# Fitting a minibinder to the loops of a pentapeptide repeat protein

The binder covers a surface made of loops on its target, a pentapeptide repeat protein (eight copies) from Eubacteriales. Exposed aromatic and aliphatic side chains lie there among glycines, small polar residues and a few acids. The binder has 80 residues and meets this surface mainly with helix 2, helix 3 and the loop between them. All structures and binding effects described here are computed, not measured.

Target: MISGRLNLIGADIKKVNLVGEYLSGALLIASDLRGVSLIGTDLIGADLRDADLRGANLRESIFITQAQINSAKGDISTVIPTSIVRPSHWIE

Starting binder: QYNSGGVTREEFEKILKEGLEDYEAKAEENPDDEVVKEIVKQFKLAIKHVKKLAKDPKFKKYETPEGYQFKLEMLLEFLQ

Folding the sequences together gives this model.
Amino acid sequence: MISGRLNLIGADIKKVNLVGEYLSGALLIASDLRGVSLIGTDLIGADLRDADLRGANLRESIFITQAQINSAKGDISTVIPTSIVRPSHWIE
Amino acid sequence: QYNSGGVTREEFEKILKEGLEDYEAKAEENPDDEVVKEIVKQFKLAIKHVKKLAKDPKFKKYETPEGYQFKLEMLLEFLQ
Repeated sequence: MISGRLNLIGADIKKVNLVGEYLSGALLIASDLRGVSLIGTDLIGADLRDADLRGANLRESIFITQAQINSAKGDISTVIPTSIVRPSHWIE
Repeated sequence: QYNSGGVTREEFEKILKEGLEDYEAKAEENPDDEVVKEIVKQFKLAIKHVKKLAKDPKFKKYETPEGYQFKLEMLLEFLQ
């Protein structure tokens, strides 16, 4: 559909600071986001299936949905927006 | 309710501004509700980002009706 979507499938984001970045529509399937700061990041429409969010900080990320979070991997160290319920499958 | 067709940047921005007004009213009525306050912040940031994206030549090619339709669908899911 949108051929210009930022393709980060399987990417290792290497603990970069993404605060305030425009990742709308980004393909982040299976990407390594461990320890990455995503504070205030535009994630509308981003595909987070199987992305690794352990240690990531998504506080105040823009309009991240429960479905996006549920599709990703995470754990107790993942910081999520107040509006999102922590997935029960993240206890590992 | 919205039609299933494409959405212009202006239509999406209008929806964001209406949502901001609604949630600002909710925040005033519920000053201890931290979830509502966070959503107000998210609407403000989203409006700022739409305006910045419209001016950034790096992202102009991503401003398509299909792209804004995706954003609208995700926003509506978020608000459910």

Each candidate carries several mutations and is compared with the parent, the best design so far. Residues belong to the binder unless marked as the target's.

## Helix 2 and the target's F63 patch

The first candidate is E38->M/K41->N/F78->T. E38 hydrogen-bonds to target T82 and S83, K41 forms a salt bridge with target E60, and F78 lies against target F63, I64 and T65. Introducing these mutations lowers the predicted affinity. No reliable bound structure emerges, perhaps because polar links and a broad aromatic contact go together.

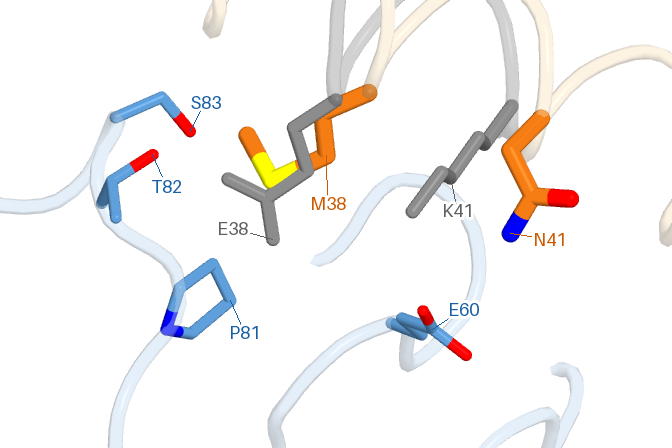
E38->M and K41->N near target E60, P81, T82 and S83, with old side chains gray, new ones orange and target residues blue. Only one of the repeated predictions is pictured each time, with dashes for its possible hydrogen bonds; the discussion ignores those that don't recur across predictions.

In F12->N/F43->H/L45->F/F78->Y, F43 and F78 start against target F63, L45 rests on target I62, and F12 has no lasting contact. The predicted consequence is weakened binding. The binder's placement becomes uncertain; added polarity may suit this greasy patch poorly.

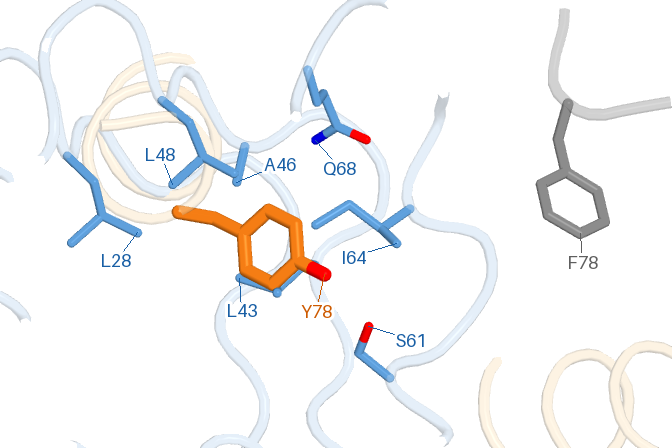
F78->Y, overlaid on the parent's pose, near target L43, I64 and Q68.

Q42->A/H49->R/L53->F/M74->V spans the interface. Q42 hydrogen-bonds to the target's F63 backbone, H49 and L53 touch target Y22, and M74 covers target I44 and G45. This candidate likely ranks below the parent as a binder. Its position is unresolved, but alanine cannot make glutamine's hydrogen bond, and valine lacks methionine's reach.

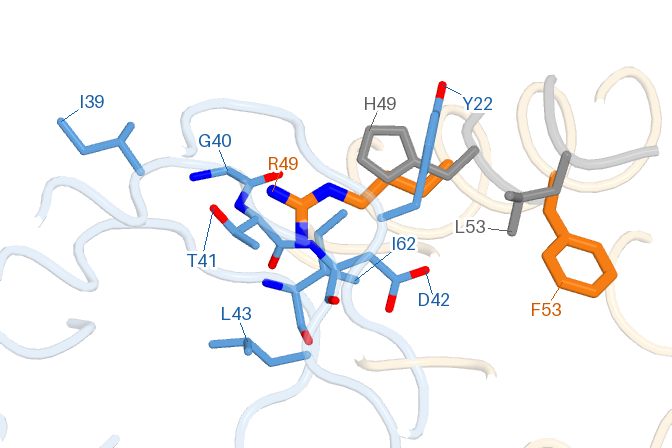
H49->R and L53->F, overlaid on the parent's pose, near target Y22, D42 and I62.

E38->F/E66->Y/L75->W replaces the glutamate bonded to target T82 and S83, another that grazes target I2, and a leucine against target F63. The predicted binding outcome, relative to the parent, is a loss. No dependable complex forms, and the large rings may simply not fit.

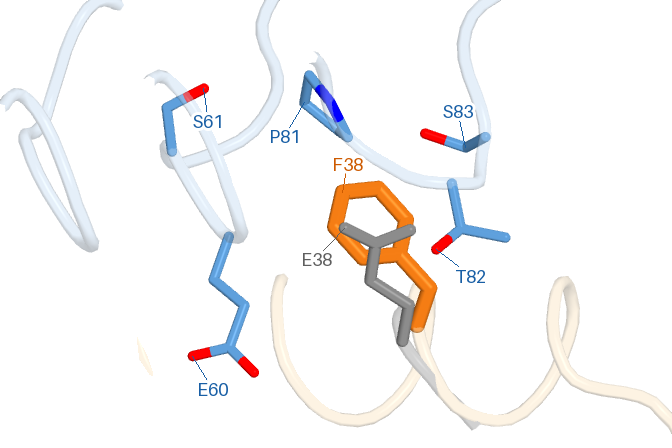
E38->F, overlaid on the parent's pose, near target P81, T82 and S83.

E38->S/F59->Y/E66->I/F78->V revisits E38, E66 and F78, along with F59, which leans on target Y22. If the binder takes on this set, its engagement will likely be impaired. The model cannot place it firmly; shortening both 38 and 78 may leave too little touching that end of the site.

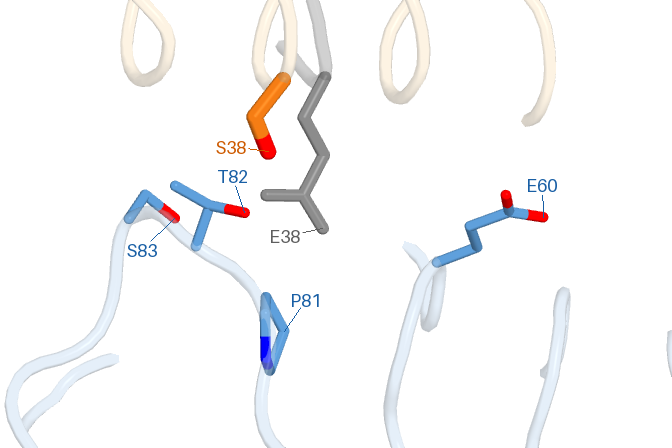
E38->S near target E60, P81, T82 and S83.

## Position 12, K71 and their surroundings

In F12->Y/K52->L/L76->K, only K52 starts with a steady contact, against target Y22. The set appears, by prediction, to improve binding, and the candidate becomes the parent. Y12 brushes target I44 and F63, L52 and K76 make no lasting contact, and Y62 now meets target Y22. These modest changes do not clearly explain the gain.

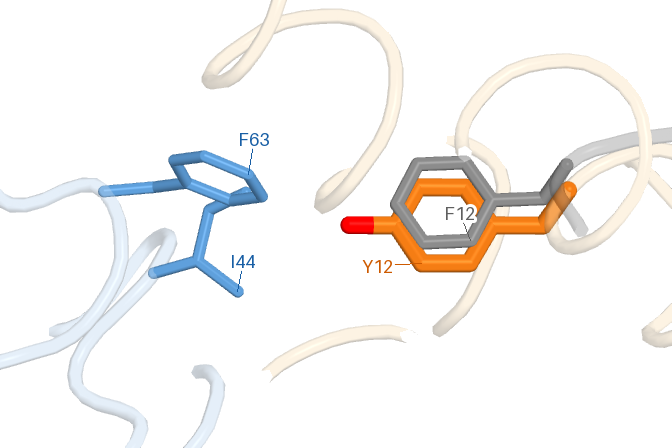
F12->Y beside target I44 and F63.

Next is E34->Y/F43->V/K71->Q/E77->R. In this parent, K71 forms a salt bridge with target D42, hydrogen-bonds to target Y22 and lies along target I44. F43 touches target F63, E77 touches target T65, and E34 skims target T82. Introducing the set sharply lowers the predicted affinity. No credible pose remains, and neutral glutamine's inability to form the salt bridge is one possible cause.

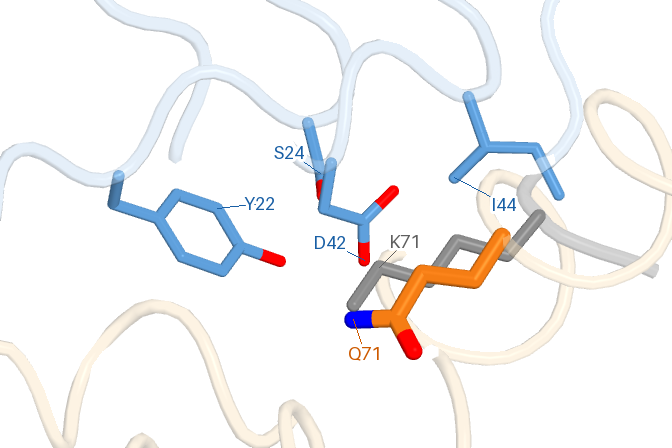
K71->Q, overlaid on the parent's pose, near target Y22, S24, D42 and I44.

K58->R/F59->Y/K71->W changes the same lysine, plus F59 against target Y22 and K58, which just reaches target G20 and E21. The expected consequence is greatly weakened binding. The complex is poorly defined, plausibly because tryptophan puts uncharged bulk beside target D42.

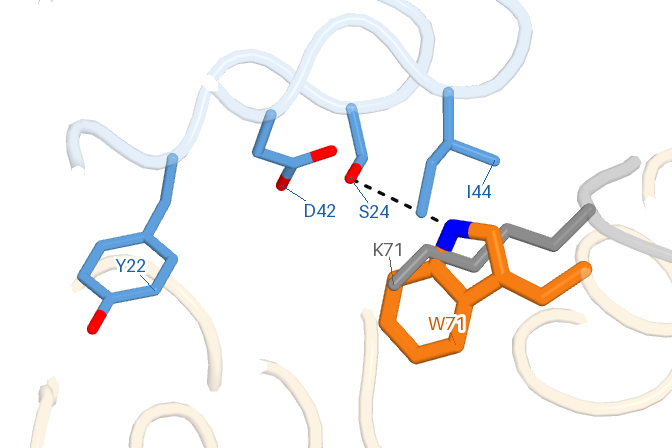
K71->W near target Y22, S24, D42 and I44.

Y12->F/L45->F/Y62->K/K71->R keeps the charge at 71, while altering Y12 near target I44 and F63, L45 on target I62, and Y62 on target G4 and Y22. The candidate likely ranks far below the parent, and its placement is unclear. Lysine's slim shape may matter as well as its charge, although the other mutations could equally be responsible.

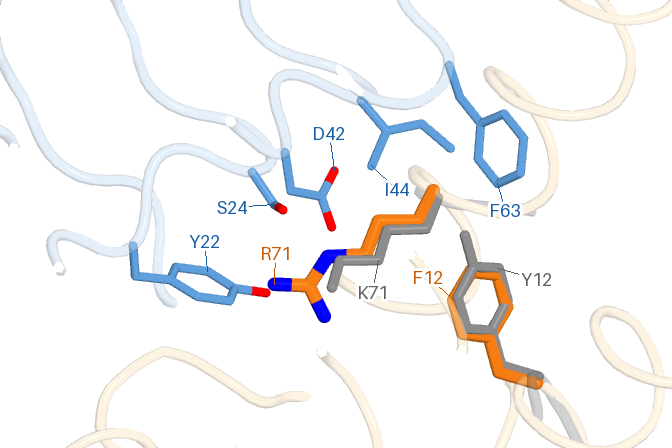
K71->R and Y12->F, overlaid on the parent's pose, near target Y22, D42, I44 and F63.

## The binder's loop and the target's Y22

Y12->W/E34->W/K58->F/F59->Y enlarges F59, on target Y22, and residues that only skim the target: Y12 at I44 and F63, E34 at T82, and K58 at G20 and E21. The predicted outcome against the parent is a large loss. No trustworthy arrangement is found, suggesting that a glancing contact need not mean room for a bigger ring.

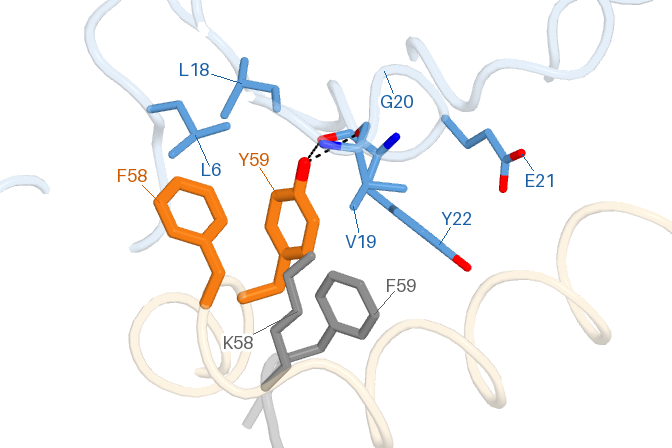
F59->Y and K58->F near target G20, E21 and Y22.

Q42->N/F43->H/L53->N/K58->R involves Q42 and F43 at target F63, L53 at target Y22, and K58 near target G20 and E21. With these mutations, engagement will likely be severely impaired. The binder finds no convincing position. Asparagine may be too short for Q42's backbone hydrogen bond, while H43 and N53 offer the target's rings less nonpolar surface.

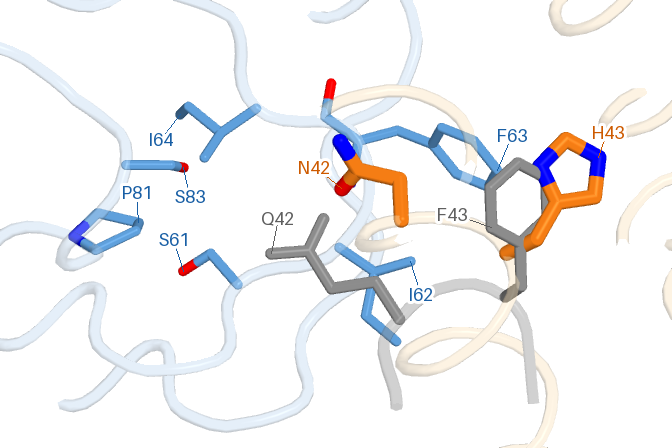
Q42->N and F43->H near target I62, F63 and S83.

In Y12->H/L53->E/E66->M/L75->I, L53 starts on target Y22 and L75 on target F63; Y12 grazes target I44 and F63, and E66 has no steady partner. The set appears to impair binding in the model. E53 still touches target Y22 but sits near target D42, where like charges probably repel. I75 adds contact with target I44, yet L16 loses target F63 and V35 loses target T82 and S83.

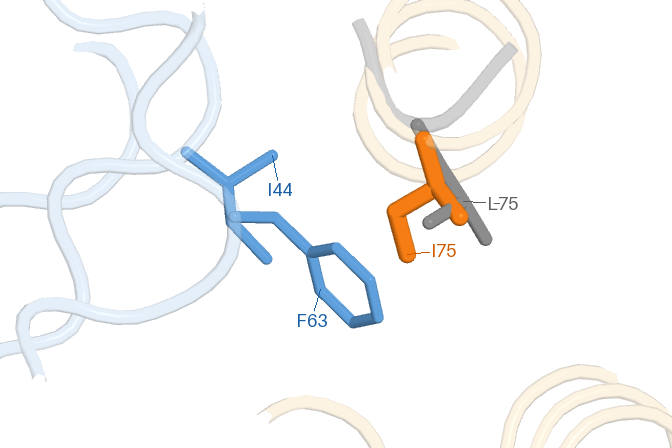
L75->I beside target I44 and F63.

E38->D/H49->K/F59->Y/G67->Y alters E38, bonded to target T82 and S83, H49, now on target I62, F59, on target Y22, and G67, which has no steady contact. Introducing these raises the predicted affinity, making this the new parent.

K49 hydrogen-bonds to the target's G20 backbone and lies against its D42 and I62. Y59 adds a hydrogen bond to target E21. Y67 covers target I2, Y22 and S24, bonding to the S24 backbone. D38 only touches target T82, so the new contacts probably outweigh its lost hydrogen bonds. F59->Y also appeared in losing candidates, a reminder that a set's outcome is no verdict on each member.

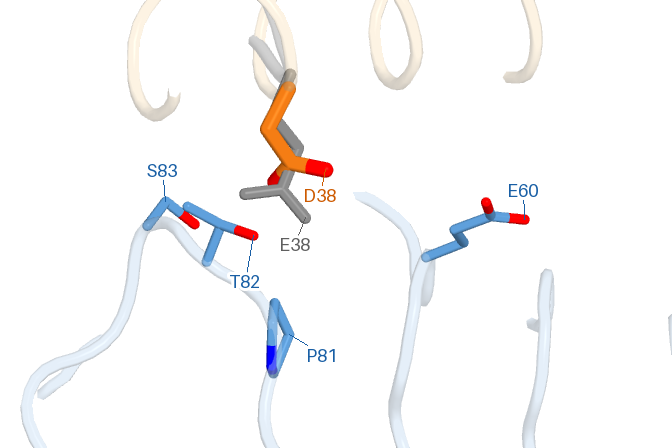
E38->D near target E60, P81, T82 and S83.

## The faces of helices 2 and 3

D38->S/F70->M/L75->I/F78->V changes D38 on target T82, F70 on target I2 and G45, and L75 and F78 around target F63. The predicted consequence is much weaker binding. M70 leaves target I2, V78 no longer reaches target I64, and Y67 loses target Y22. L16 parts from target F63, as in the earlier candidate with I75. Smaller or reshaped side chains seem to loosen the hydrophobic fit.

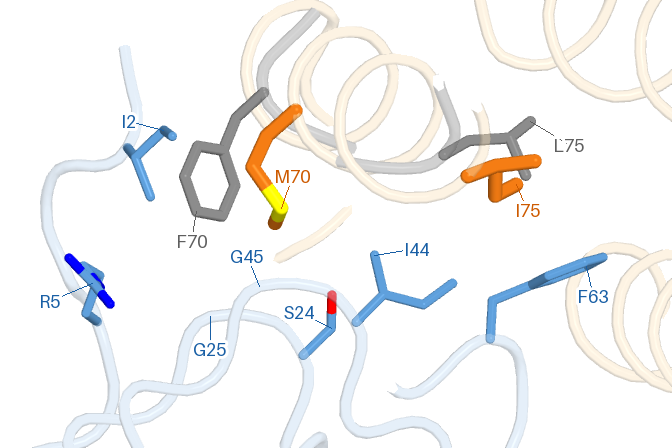
F70->M and L75->I near target I2, I44, G45 and F63.

Q42->R/L45->Q/K49->H/E66->D replaces Q42, now bonded to target F63 and S83, L45 on target I62, K49 at target G20, D42 and I62, and E66 at the fringe of target I2. The candidate likely binds far less well than the parent. Its pose is uncertain; disturbing hydrogen bonds on either side of the L45 contact may unseat helix 2.

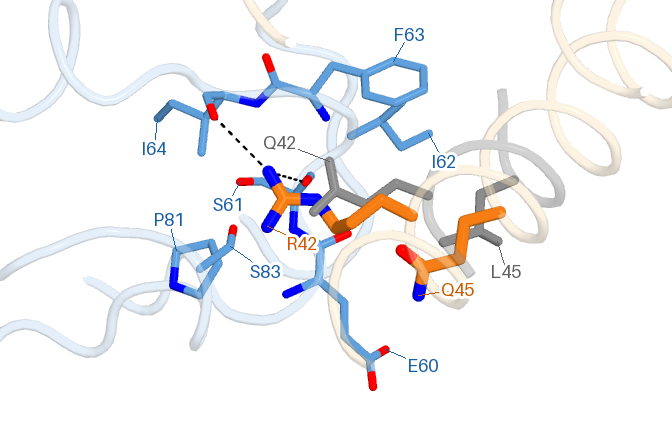
Q42->R and L45->Q near target E60, I62, F63 and S83.

## The rim of the interface

In L53->A/K60->A/Y68->L, L53 touches target Y22, while K60 and Y68 have no lasting contact. The predicted binding outcome is a gain, and this candidate becomes the parent. A53 still meets target Y22, F70 gains target G25, and Y67 loses target Y22. A smaller residue at 53 may let the binder settle better, though the contacts do not establish this.

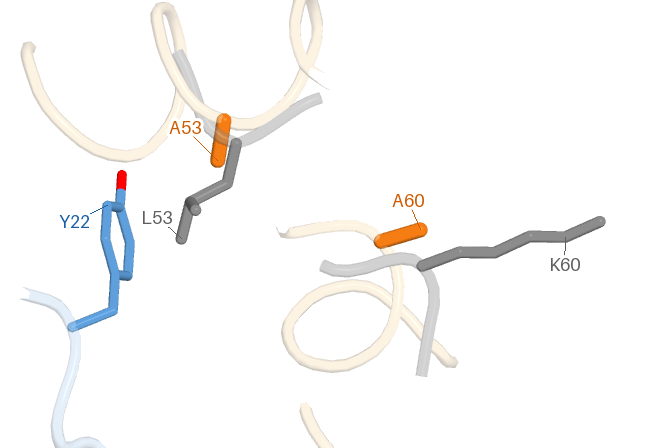
L53->A and K60->A, shown with target Y22.

F43->L/A53->Y/K61->Y/Y62->H changes F43 on target F63, A53 on target Y22, K61 just reaching target G4, and Y62 on target Y22 and S24. If the binder adopts these, engagement will likely be impaired. Y53 and H62 hydrogen-bond to the target's backbone at G20 and Y22, respectively, and K58 forms a salt bridge with target E21. However, Q42 loses its bond to target S83, K71 leaves target I44, and F78 leaves target I64. Gains at the rim may come at the center's expense.

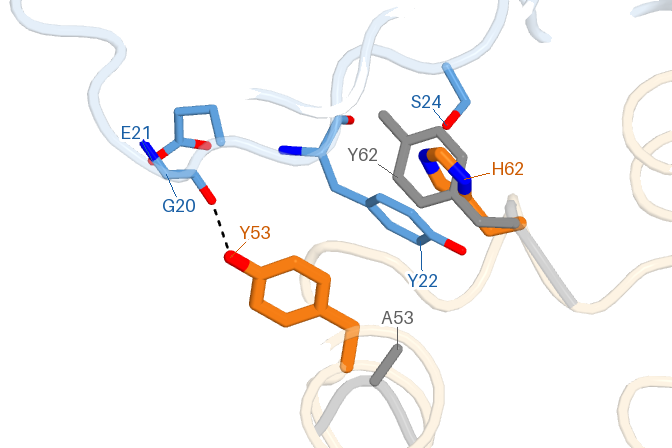
Y62->H and A53->Y near target G20, E21, Y22 and S24.

E21->K/D56->N/E63->Q/L72->A changes binder residues with no steady target contact. The set appears to improve modelled binding and is carried forward. The new side chains also stay clear, but hydrogen bonds form from Y59 to target E21, K61 to the target's G4 backbone, and K71 to target S24. The effect is presumably indirect, perhaps through less negative charge near an acidic surface or a shift in the loop.

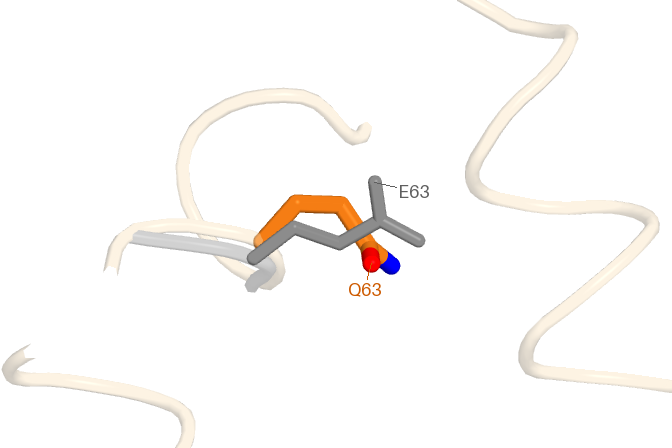
E63->Q, with no target residue close enough to be drawn.

## What the target wants from a binder

That candidate is the best overall and is predicted to bind far better than the start. It combines F12->Y/K52->L/L76->K, E38->D/H49->K/F59->Y/G67->Y, L53->A/K60->A/Y68->L and E21->K/D56->N/E63->Q/L72->A.

Final binder: QYNSGGVTREEYEKILKEGLKDYEAKAEENPDDEVVKDIVKQFKLAIKKVKLAAKNPKYAKYQTPEYLQFKAEMLKEFLQ

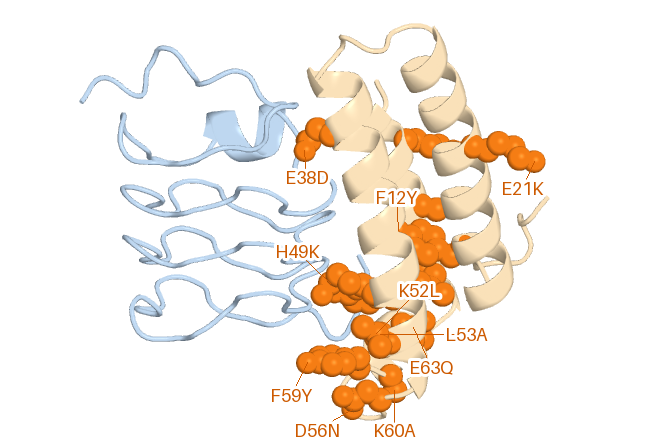
The final complex, with the target pale blue, the binder pale orange and side chains that differ from the start as orange spheres.

No mutation was tested alone, so these preferences are inferred from combinations. The predictions favor a close hydrophobic fit around target F63, supplied by L16, F43, A46, L75 and F78. Beside it, L45 covers target I62, M74 covers target I44 and G45, and F70 spans target I2, G25 and G45.

Around that center, they favor side chains that both pack and hydrogen-bond: glutamine at 42 for the target's F63 backbone and S83, lysines at 49 and 71 near target D42, and tyrosines at 59, 62 and 67 along the target's E21 to S24 stretch. Alanine suffices at 53 beside target Y22, as does aspartate at 38 beside target T82.

The predictions argue against shrinking the hydrophobic contacts or making them polar, replacing Q42 or K71, placing an acid near target D42, and loading the rim with large rings without regard to the fit at the center.